# Side-chain replacements in a minibinder against an ATP synthase delta/epsilon protein

The target was the ATP synthase F1 complex delta/epsilon subunit N-terminal domain-containing protein from Candidatus Beckwithbacteria.

Target sequence: MAEDKSKLHLIIVDPDKIIYEGDALRVFAPGKIAELALLPQHTPLYSELTAGTIKVEEVSGGNQEFKIDGGVAKIQNNELHILIGF

Starting binder: QLRYKFPMSEVILKFYKTVFRAALDKYLKSGKKHVDVVFKNKLYRFDIEVDGDEVEFVYRLISNQ

Backbone model:
């Protein structure tokens, strides 16, 4: 699928289900050292997440927040996968 | 069940407090590709495959402890 350079495709999952799937302009996630700001055209990144809040600025203009106890973030090719609930 | 592949170096160097690191550590210690991991009071079953410098995890939650 061709990549849209102006947005991220975000998927947040736990072992049982997809918690969120949508297109985002920017995502904030609680990184180990500091909050991560994840934007379109981000270089590949793998990061452990701590307890905190994922903040999603949606393409639609809305905002979503997800409280988490930790996780893993993988961003590559404007796809952002956040794995939580483990 | 979930399937994810990561560079093995990323799991070792960055994923300290994750179920993936716990599973990889068991694999490296035992040599067994099929490992069960208890992590935060949940039991997970993993199938682990190494492909070059990457490791693939196929896993599912078996039970809440």
């Amino acid at each position: 699928m061709a990549e849209d350079k102006s947005k991220l495709h975000l998927i947040i999952v736990d072992p049982d289900k997809i918690i969120y799937e949508g297109d985002a302009l920017r995502v904030f996630a609680p990184g180990k050292i500091a909050e991560l700001a994840l934007l379109p055209q981000h270089t590949p990144l793998y990061s452990e997440l701590t307890a905190g809040t994922i903040k999603v600025e949606e393409v639609s203009g809305g905002n979503q927040e997800f409280k988490i106890d930790g996780g893993v973030a993988k961003i590559q090719n404007n796809e952002l996968h956040i794995l939580i609930g483990f | 069940q979930l399937r994810y592949k990561f560079p093995m170096s990323e799991v070792i160097l960055k994923f300290y407090k994750t179920v993936f690191r716990a599973a990889l550590d068991k694999y490296l210690k035992s040599g067994k590709k099929h490992v069960d991991v208890v992590f935060k009071n949940k039991l997970y079953r993993f199938d682990i495959e190494v492909d070059g410098d990457e490791v693939e995890f196929v896993y599912r939650l078996i039970s809440n402890q």

All structures, and all judgments of whether a replacement helped, hurt or made no difference, were computed rather than measured.

## Trial 1

Changing binder Lys14 to Glu and Phe15 to Arg was predicted to impair binding, and the starting design remained the parent. Lys14, in the first helix, had only grazed target Tyr46 and Glu48, while Phe15, in the following loop, lay against target Tyr46, Ser47 and Val72. The variant could not be placed reliably. Lost aromatic packing or repulsion from target Glu48 could have been responsible.

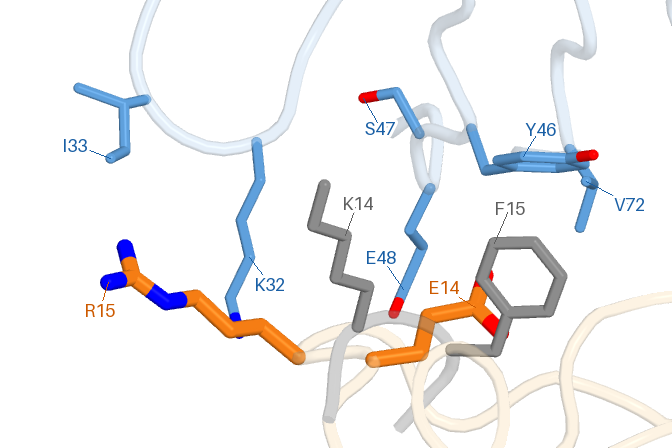
Lys14 to Glu and Phe15 to Arg, overlaid on the parent's pose near target Tyr46, Glu48 and Val72, with old side chains gray, new ones orange and target residues blue. The close-ups each come from a single predicted structure, whose polar contacts are dashed; only those that persist from model to model count as bonds in the text.

## Trial 2

Predicted binding was weaker with binder Thr18 to Gly, which was discarded. This loop threonine had contacted target Glu48, Val72 and Phe86, and the variant's position was uncertain. Glycine probably both removed that packing and loosened the loop.

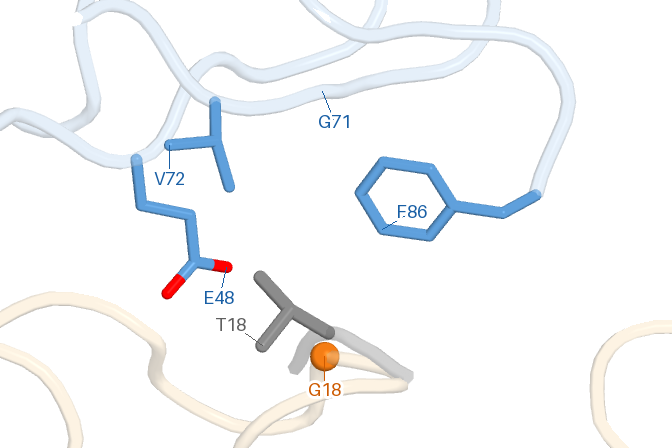
Thr18 to Gly, overlaid on the parent's pose near target Glu48, Val72 and Phe86.

## Trial 3

Binder Lys14 to Ile with Tyr44 to Phe came out ahead in the prediction and became the parent. Ile14 rested against target Ser47 and Glu48, replacing the lysine's marginal contact. In the third strand, Phe44 met target Pro15, whereas the tyrosine had met Phe86. Binder Tyr16 and Tyr59 gained hydrogen bonds to target Glu48 and the Pro15 backbone, respectively, although some packing was lost elsewhere. Both replacements increased hydrophobicity, but neither could be credited alone.

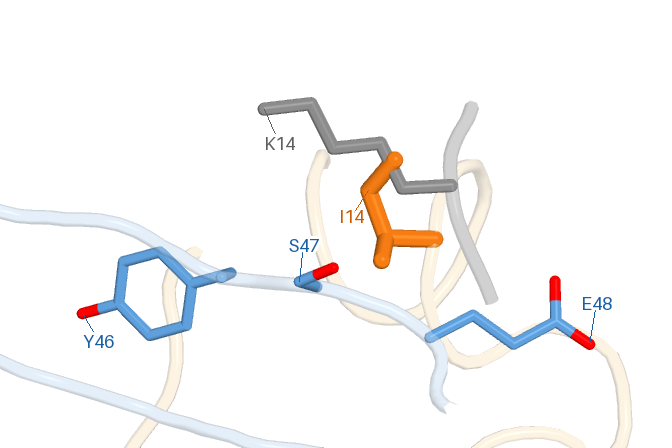
Lys14 to Ile beside target Tyr46, Ser47 and Glu48.

## Trial 4

Together, binder Phe6 to Leu and Leu61 to Arg were expected to reduce affinity sharply and were dropped. Phe6, in the first strand, had touched target Tyr46 and Lys74, and Leu61, in the fourth, had touched target Pro15 and Asp16. No dependable binding mode emerged. Shrinking the aromatic side chain or putting a charge beside the proline may have disrupted packing.

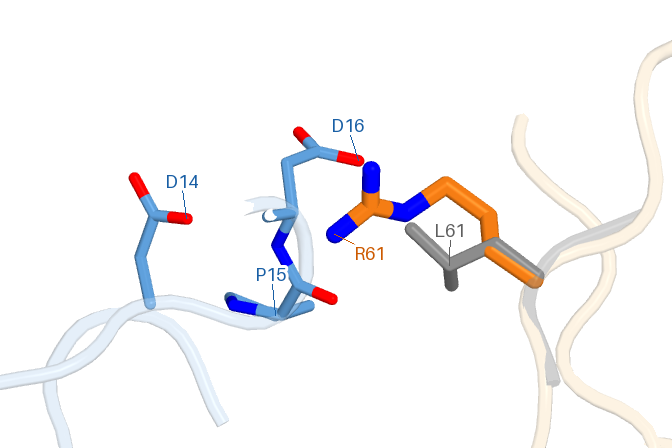
Leu61 to Arg, overlaid on the parent's pose near target Asp14, Pro15 and Asp16.

## Trial 5

Binder Lys17 to Ala was computed to be highly unfavorable, so the parent was retained. In that parent, the loop lysine formed a salt bridge with target Glu48. Alanine cannot pair with a carboxylate, and the variant's placement was unreliable, suggesting that a long, positive side chain helped hold the loop near this acidic residue.

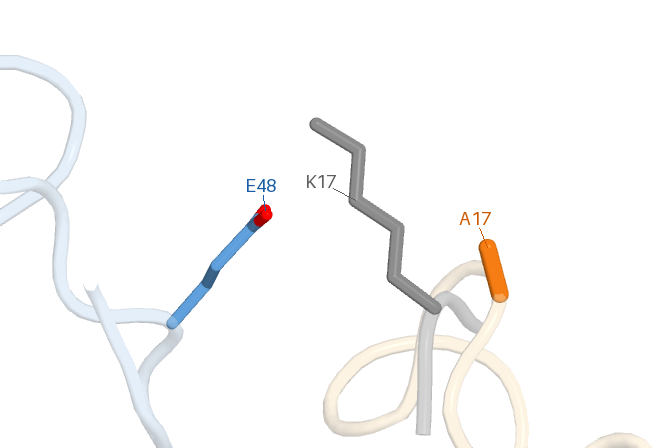
Lys17 to Ala, overlaid on the parent's pose near target Glu48.

## Trial 6

Binder Glu10 to Thr was predicted to improve binding and was carried forward. Both side chains reached target Tyr46 from the first helix, and a short, neutral one may have suited the ring better. Binder Leu2 gained contacts with target Val13 and Pro15, and binder Tyr4 a hydrogen bond to target His81. However, binder Ile14 and Tyr16 lost some interactions with target Glu48, so the contacts explained the gain only partly.

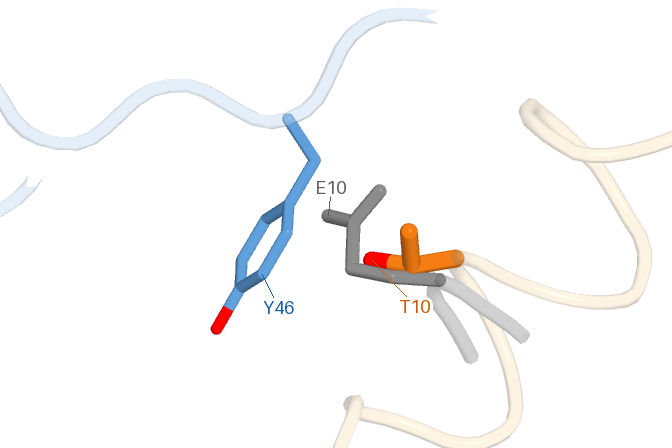
Glu10 to Thr beside target Tyr46.

## Trial 7

Predicted binding was stronger with binder Ile12 to Leu and Tyr16 to His, and both entered the parent. Position 12, in the first helix, had no persistent target contact before or after. In the loop, His16 kept the backbone hydrogen bond to target Glu48 and added a hydrogen bond to target Lys32, whose amino group a neutral imidazole can engage. That bond was a plausible cause, but an indirect effect of Leu12 was not excluded.

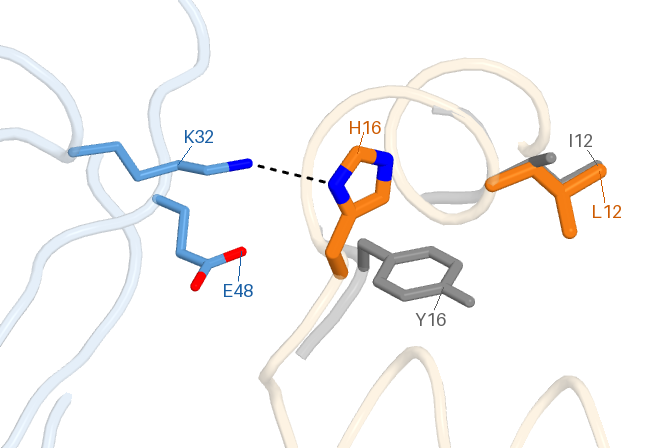
Tyr16 to His and Ile12 to Leu, with target Lys32 and Glu48.

## Trial 8

Binder Lys17 to Gly with Val19 to Pro came out far behind in the prediction and was set aside. Pro19, at the start of the second helix, touched target Phe86 as valine had. Gly17, however, lost the backbone hydrogen bond to target Glu48. Binder His16 also lost its bonds to target Lys32 and Glu48, and binder Thr18 left target Val72. Flexible glycine may have unsettled the loop, although this trial could not separate the replacements.

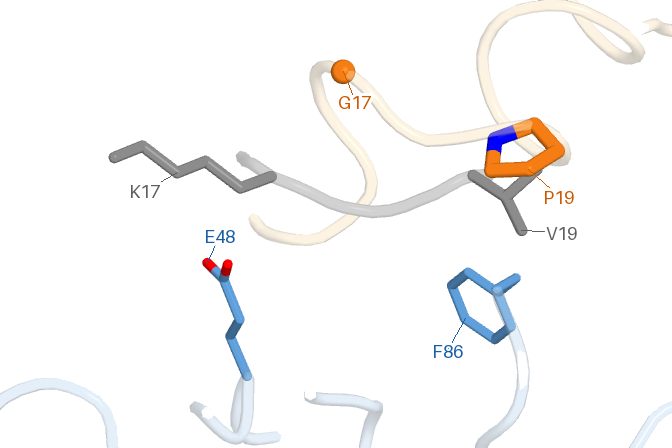
Lys17 to Gly and Val19 to Pro, with target Glu48 and Phe86.

## Trial 9

The combination of binder Phe15 to Tyr and Lys42 to Glu was predicted to impair binding severely and was not kept. Phe15 had sat against target Tyr46, Ser47 and Val72, while Lys42, in the third strand, had hydrogen-bonded to the target Gly85 backbone. The modelled arrangement was uncertain. The added hydroxyl may have fitted poorly, and glutamate could not donate a hydrogen bond as lysine can.

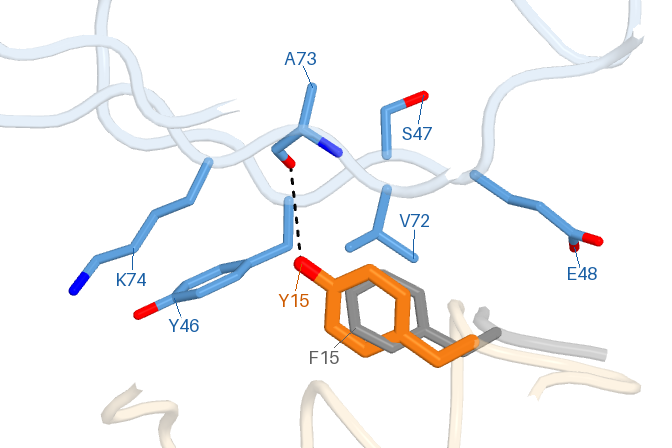
Phe15 to Tyr among target Tyr46, Ser47, Val72 and Lys74.

## Trial 10

Binder Phe39 to Leu and Phe44 to Tyr were computed to be strongly unfavorable together, leaving the parent unchanged. Both phenylalanines, on the second and third strands, contacted target Phe86 in this parent, and the variant could not be positioned with confidence. A smaller side chain or a more polar ring may have weakened this aromatic cluster. Tyr44 had been tolerated in the starting design, which cast some suspicion on Leu39.

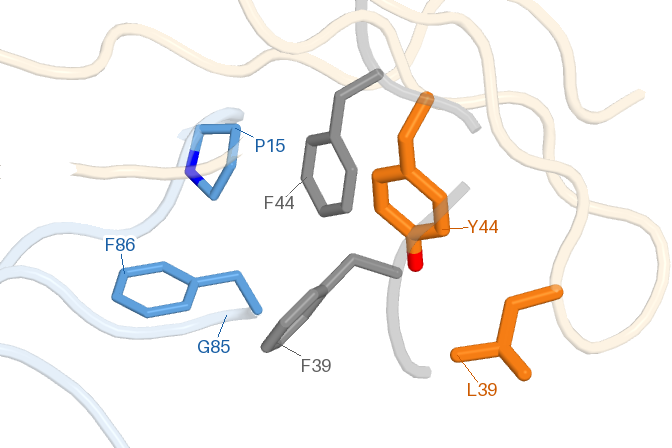
Phe39 to Leu and Phe44 to Tyr, overlaid on the parent's pose near target Pro15, Gly85 and Phe86.

## Trial 11

Changing binder Leu2 to Ile and Tyr4 to Phe, both in the first strand, was expected to reduce affinity, and the parent stayed. Ile2 kept contact with target Asp14 and Pro15 but lost Val13. Phe4 still met target His81 and Leu83 and also reached Lys74, but it lacked the hydroxyl for the hydrogen bond to His81. Added packing by binder Phe6 and Tyr59 apparently did not offset these losses.

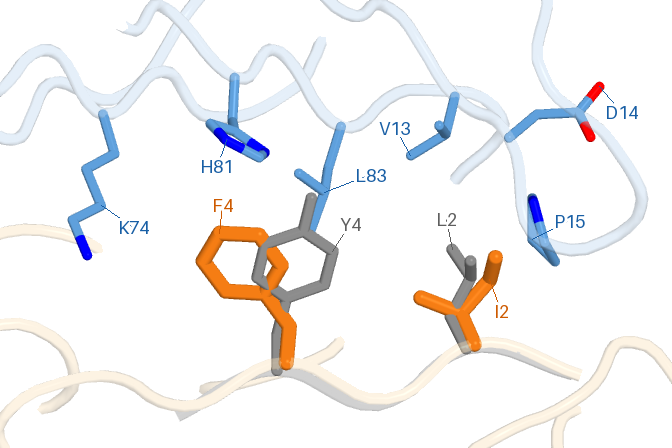
Leu2 to Ile and Tyr4 to Phe, with target Val13, Pro15, His81 and Leu83.

## Trial 12

Predicted binding was much weaker with binder Tyr4 to Phe and Phe15 to Ala, and both were rejected. The pair removed the hydroxyl that bonded to target His81 and the ring that covered target Tyr46, Ser47 and Val72. The resulting complex was poorly defined. Because Phe4 had allowed a defined complex in trial 11, losing the Phe15 ring was probably the greater disruption.

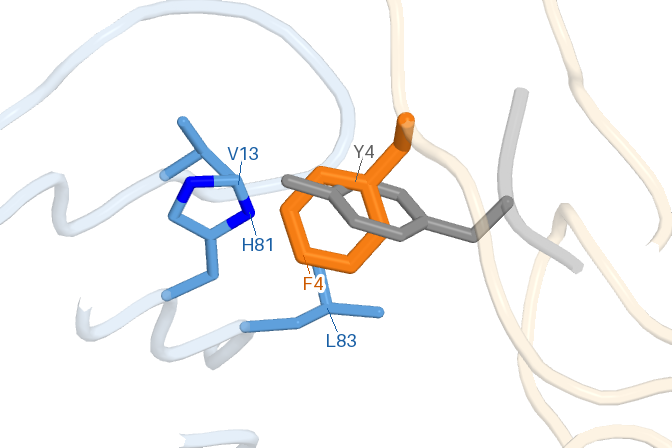
Tyr4 to Phe near target Val13, His81 and Leu83.

## Trial 13

Binder Val19 to Pro, made alone, was expected to enhance affinity and gave a new parent. Contact with target Phe86 persisted, and proline may have stiffened the start of the second helix, a position it often suits. Binder Gln1 gained a backbone hydrogen bond with target Pro15, Leu2 moved from that proline to target Leu83, and Tyr4 reached target Lys74, while Thr18 lost target Val72. The result implicated Gly17 in the decline in trial 8.

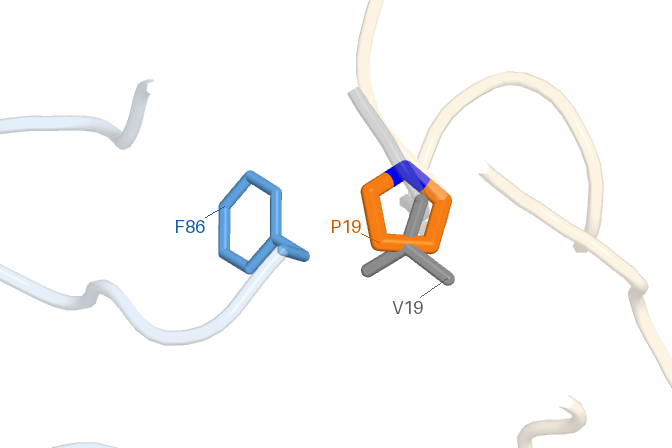
Val19 to Pro beside target Phe86.

## Trial 14

Binder Lys42 to Ala came out behind in the prediction and was not adopted. The hydrogen bond to the target Gly85 backbone disappeared, leaving position 42 without a lasting contact, and binder Lys40 no longer touched target Phe86. The lysine's reach and amino group seemed to help secure this end of the target chain.

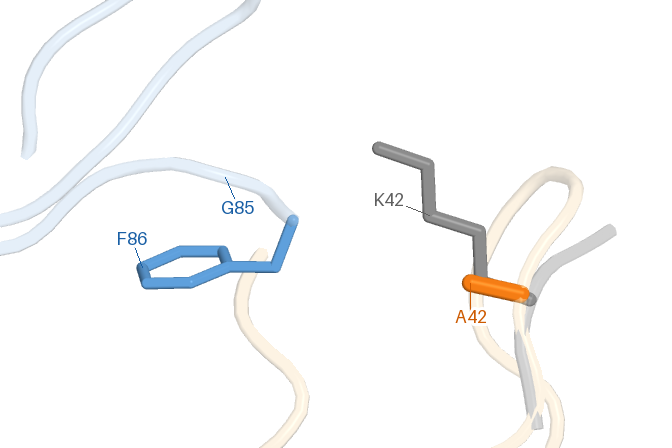
Lys42 to Ala near target Gly85 and Phe86.

## Trial 15

Binder Lys17 to Tyr with Thr18 to Val was predicted to impair binding greatly, so the parent was kept. Lys17 had bonded to target Glu48 through the backbone, and Thr18 had touched target Glu48 and Phe86. No reliable complex was obtained. Valine preserved threonine's shape without its hydroxyl, and tyrosine removed the charge at position 17. Either could have mattered, though the decline matched the earlier losses of this lysine.

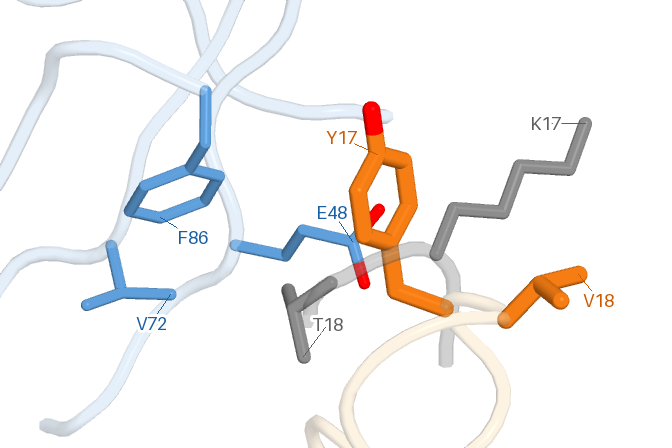
Lys17 to Tyr and Thr18 to Val, overlaid on the parent's pose near target Glu48, Val72 and Phe86.

## Trial 16

Binder Lys42 to Arg was computed to be markedly unfavorable and was discarded. Arginine kept the hydrogen bond to the target Gly85 backbone and even added a salt bridge with target Asp69. Elsewhere, binder Leu2 returned from target Leu83 to Pro15, Tyr4 lost target Lys74, and Phe6 lost target Val72. The bulkier group may have shifted the binder, but the contacts did not clearly account for so large a decline.

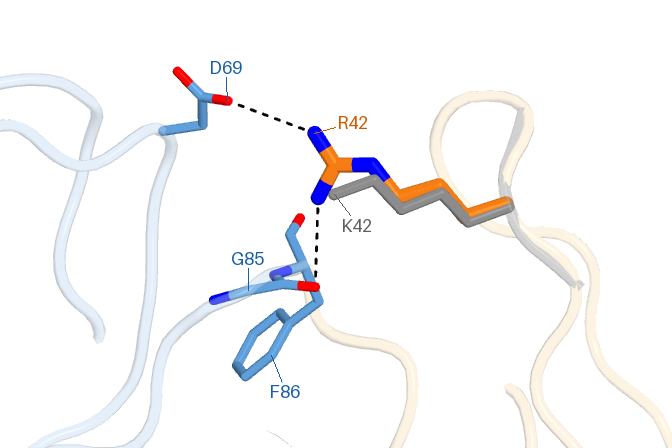
Lys42 to Arg, with target Asp69, Gly85 and Phe86.

## Final design and predicted preferences

The best design came from trial 13 and was far ahead of the start in the prediction, with a confidently modelled interface. It carried Thr10, Leu12, Ile14, His16, Pro19 and Phe44.

Final binder: QLRYKFPMSTVLLIFHKTPFRAALDKYLKSGKKHVDVVFKNKLFRFDIEVDGDEVEFVYRLISNQ

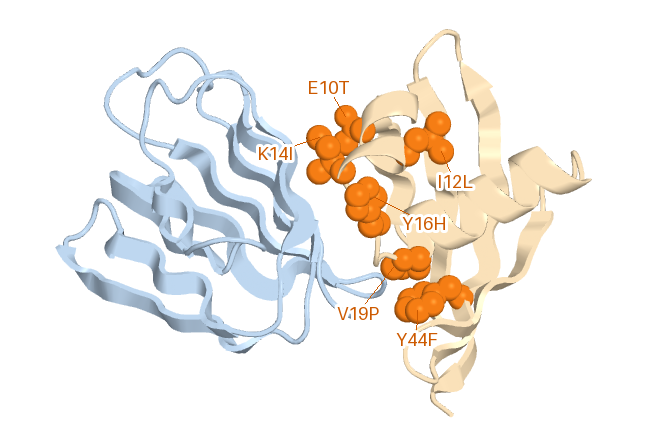
The final complex, with the target pale blue, the binder pale orange and side chains differing from the start as orange spheres.

The predictions favored hydrophobic, largely aromatic coverage of target Tyr46, Val72, Leu83 and Phe86. Binder Phe6 and Phe15 covered Tyr46 and Val72, with Thr10 and Ile14 also beside Tyr46, while binder Thr18, Pro19, Phe20, Phe39 and Phe44 surrounded Phe86. Around this core, the preferred polar partners were binder Tyr4 for target His81, the His16 and Lys17 backbone for target Glu48, and Lys42 for the target Gly85 backbone.

Single replacements gave the clearest support for threonine at binder positions 10 and 18, proline at 19, and lysine at 17 and 42, where even arginine was disfavored. Preferences at the aromatic positions rested on paired replacements and were less certain. Overall, the predictions argued against glycine in the loop facing target Glu48, against losing either of those lysines, and against making the interface phenylalanines smaller or more polar.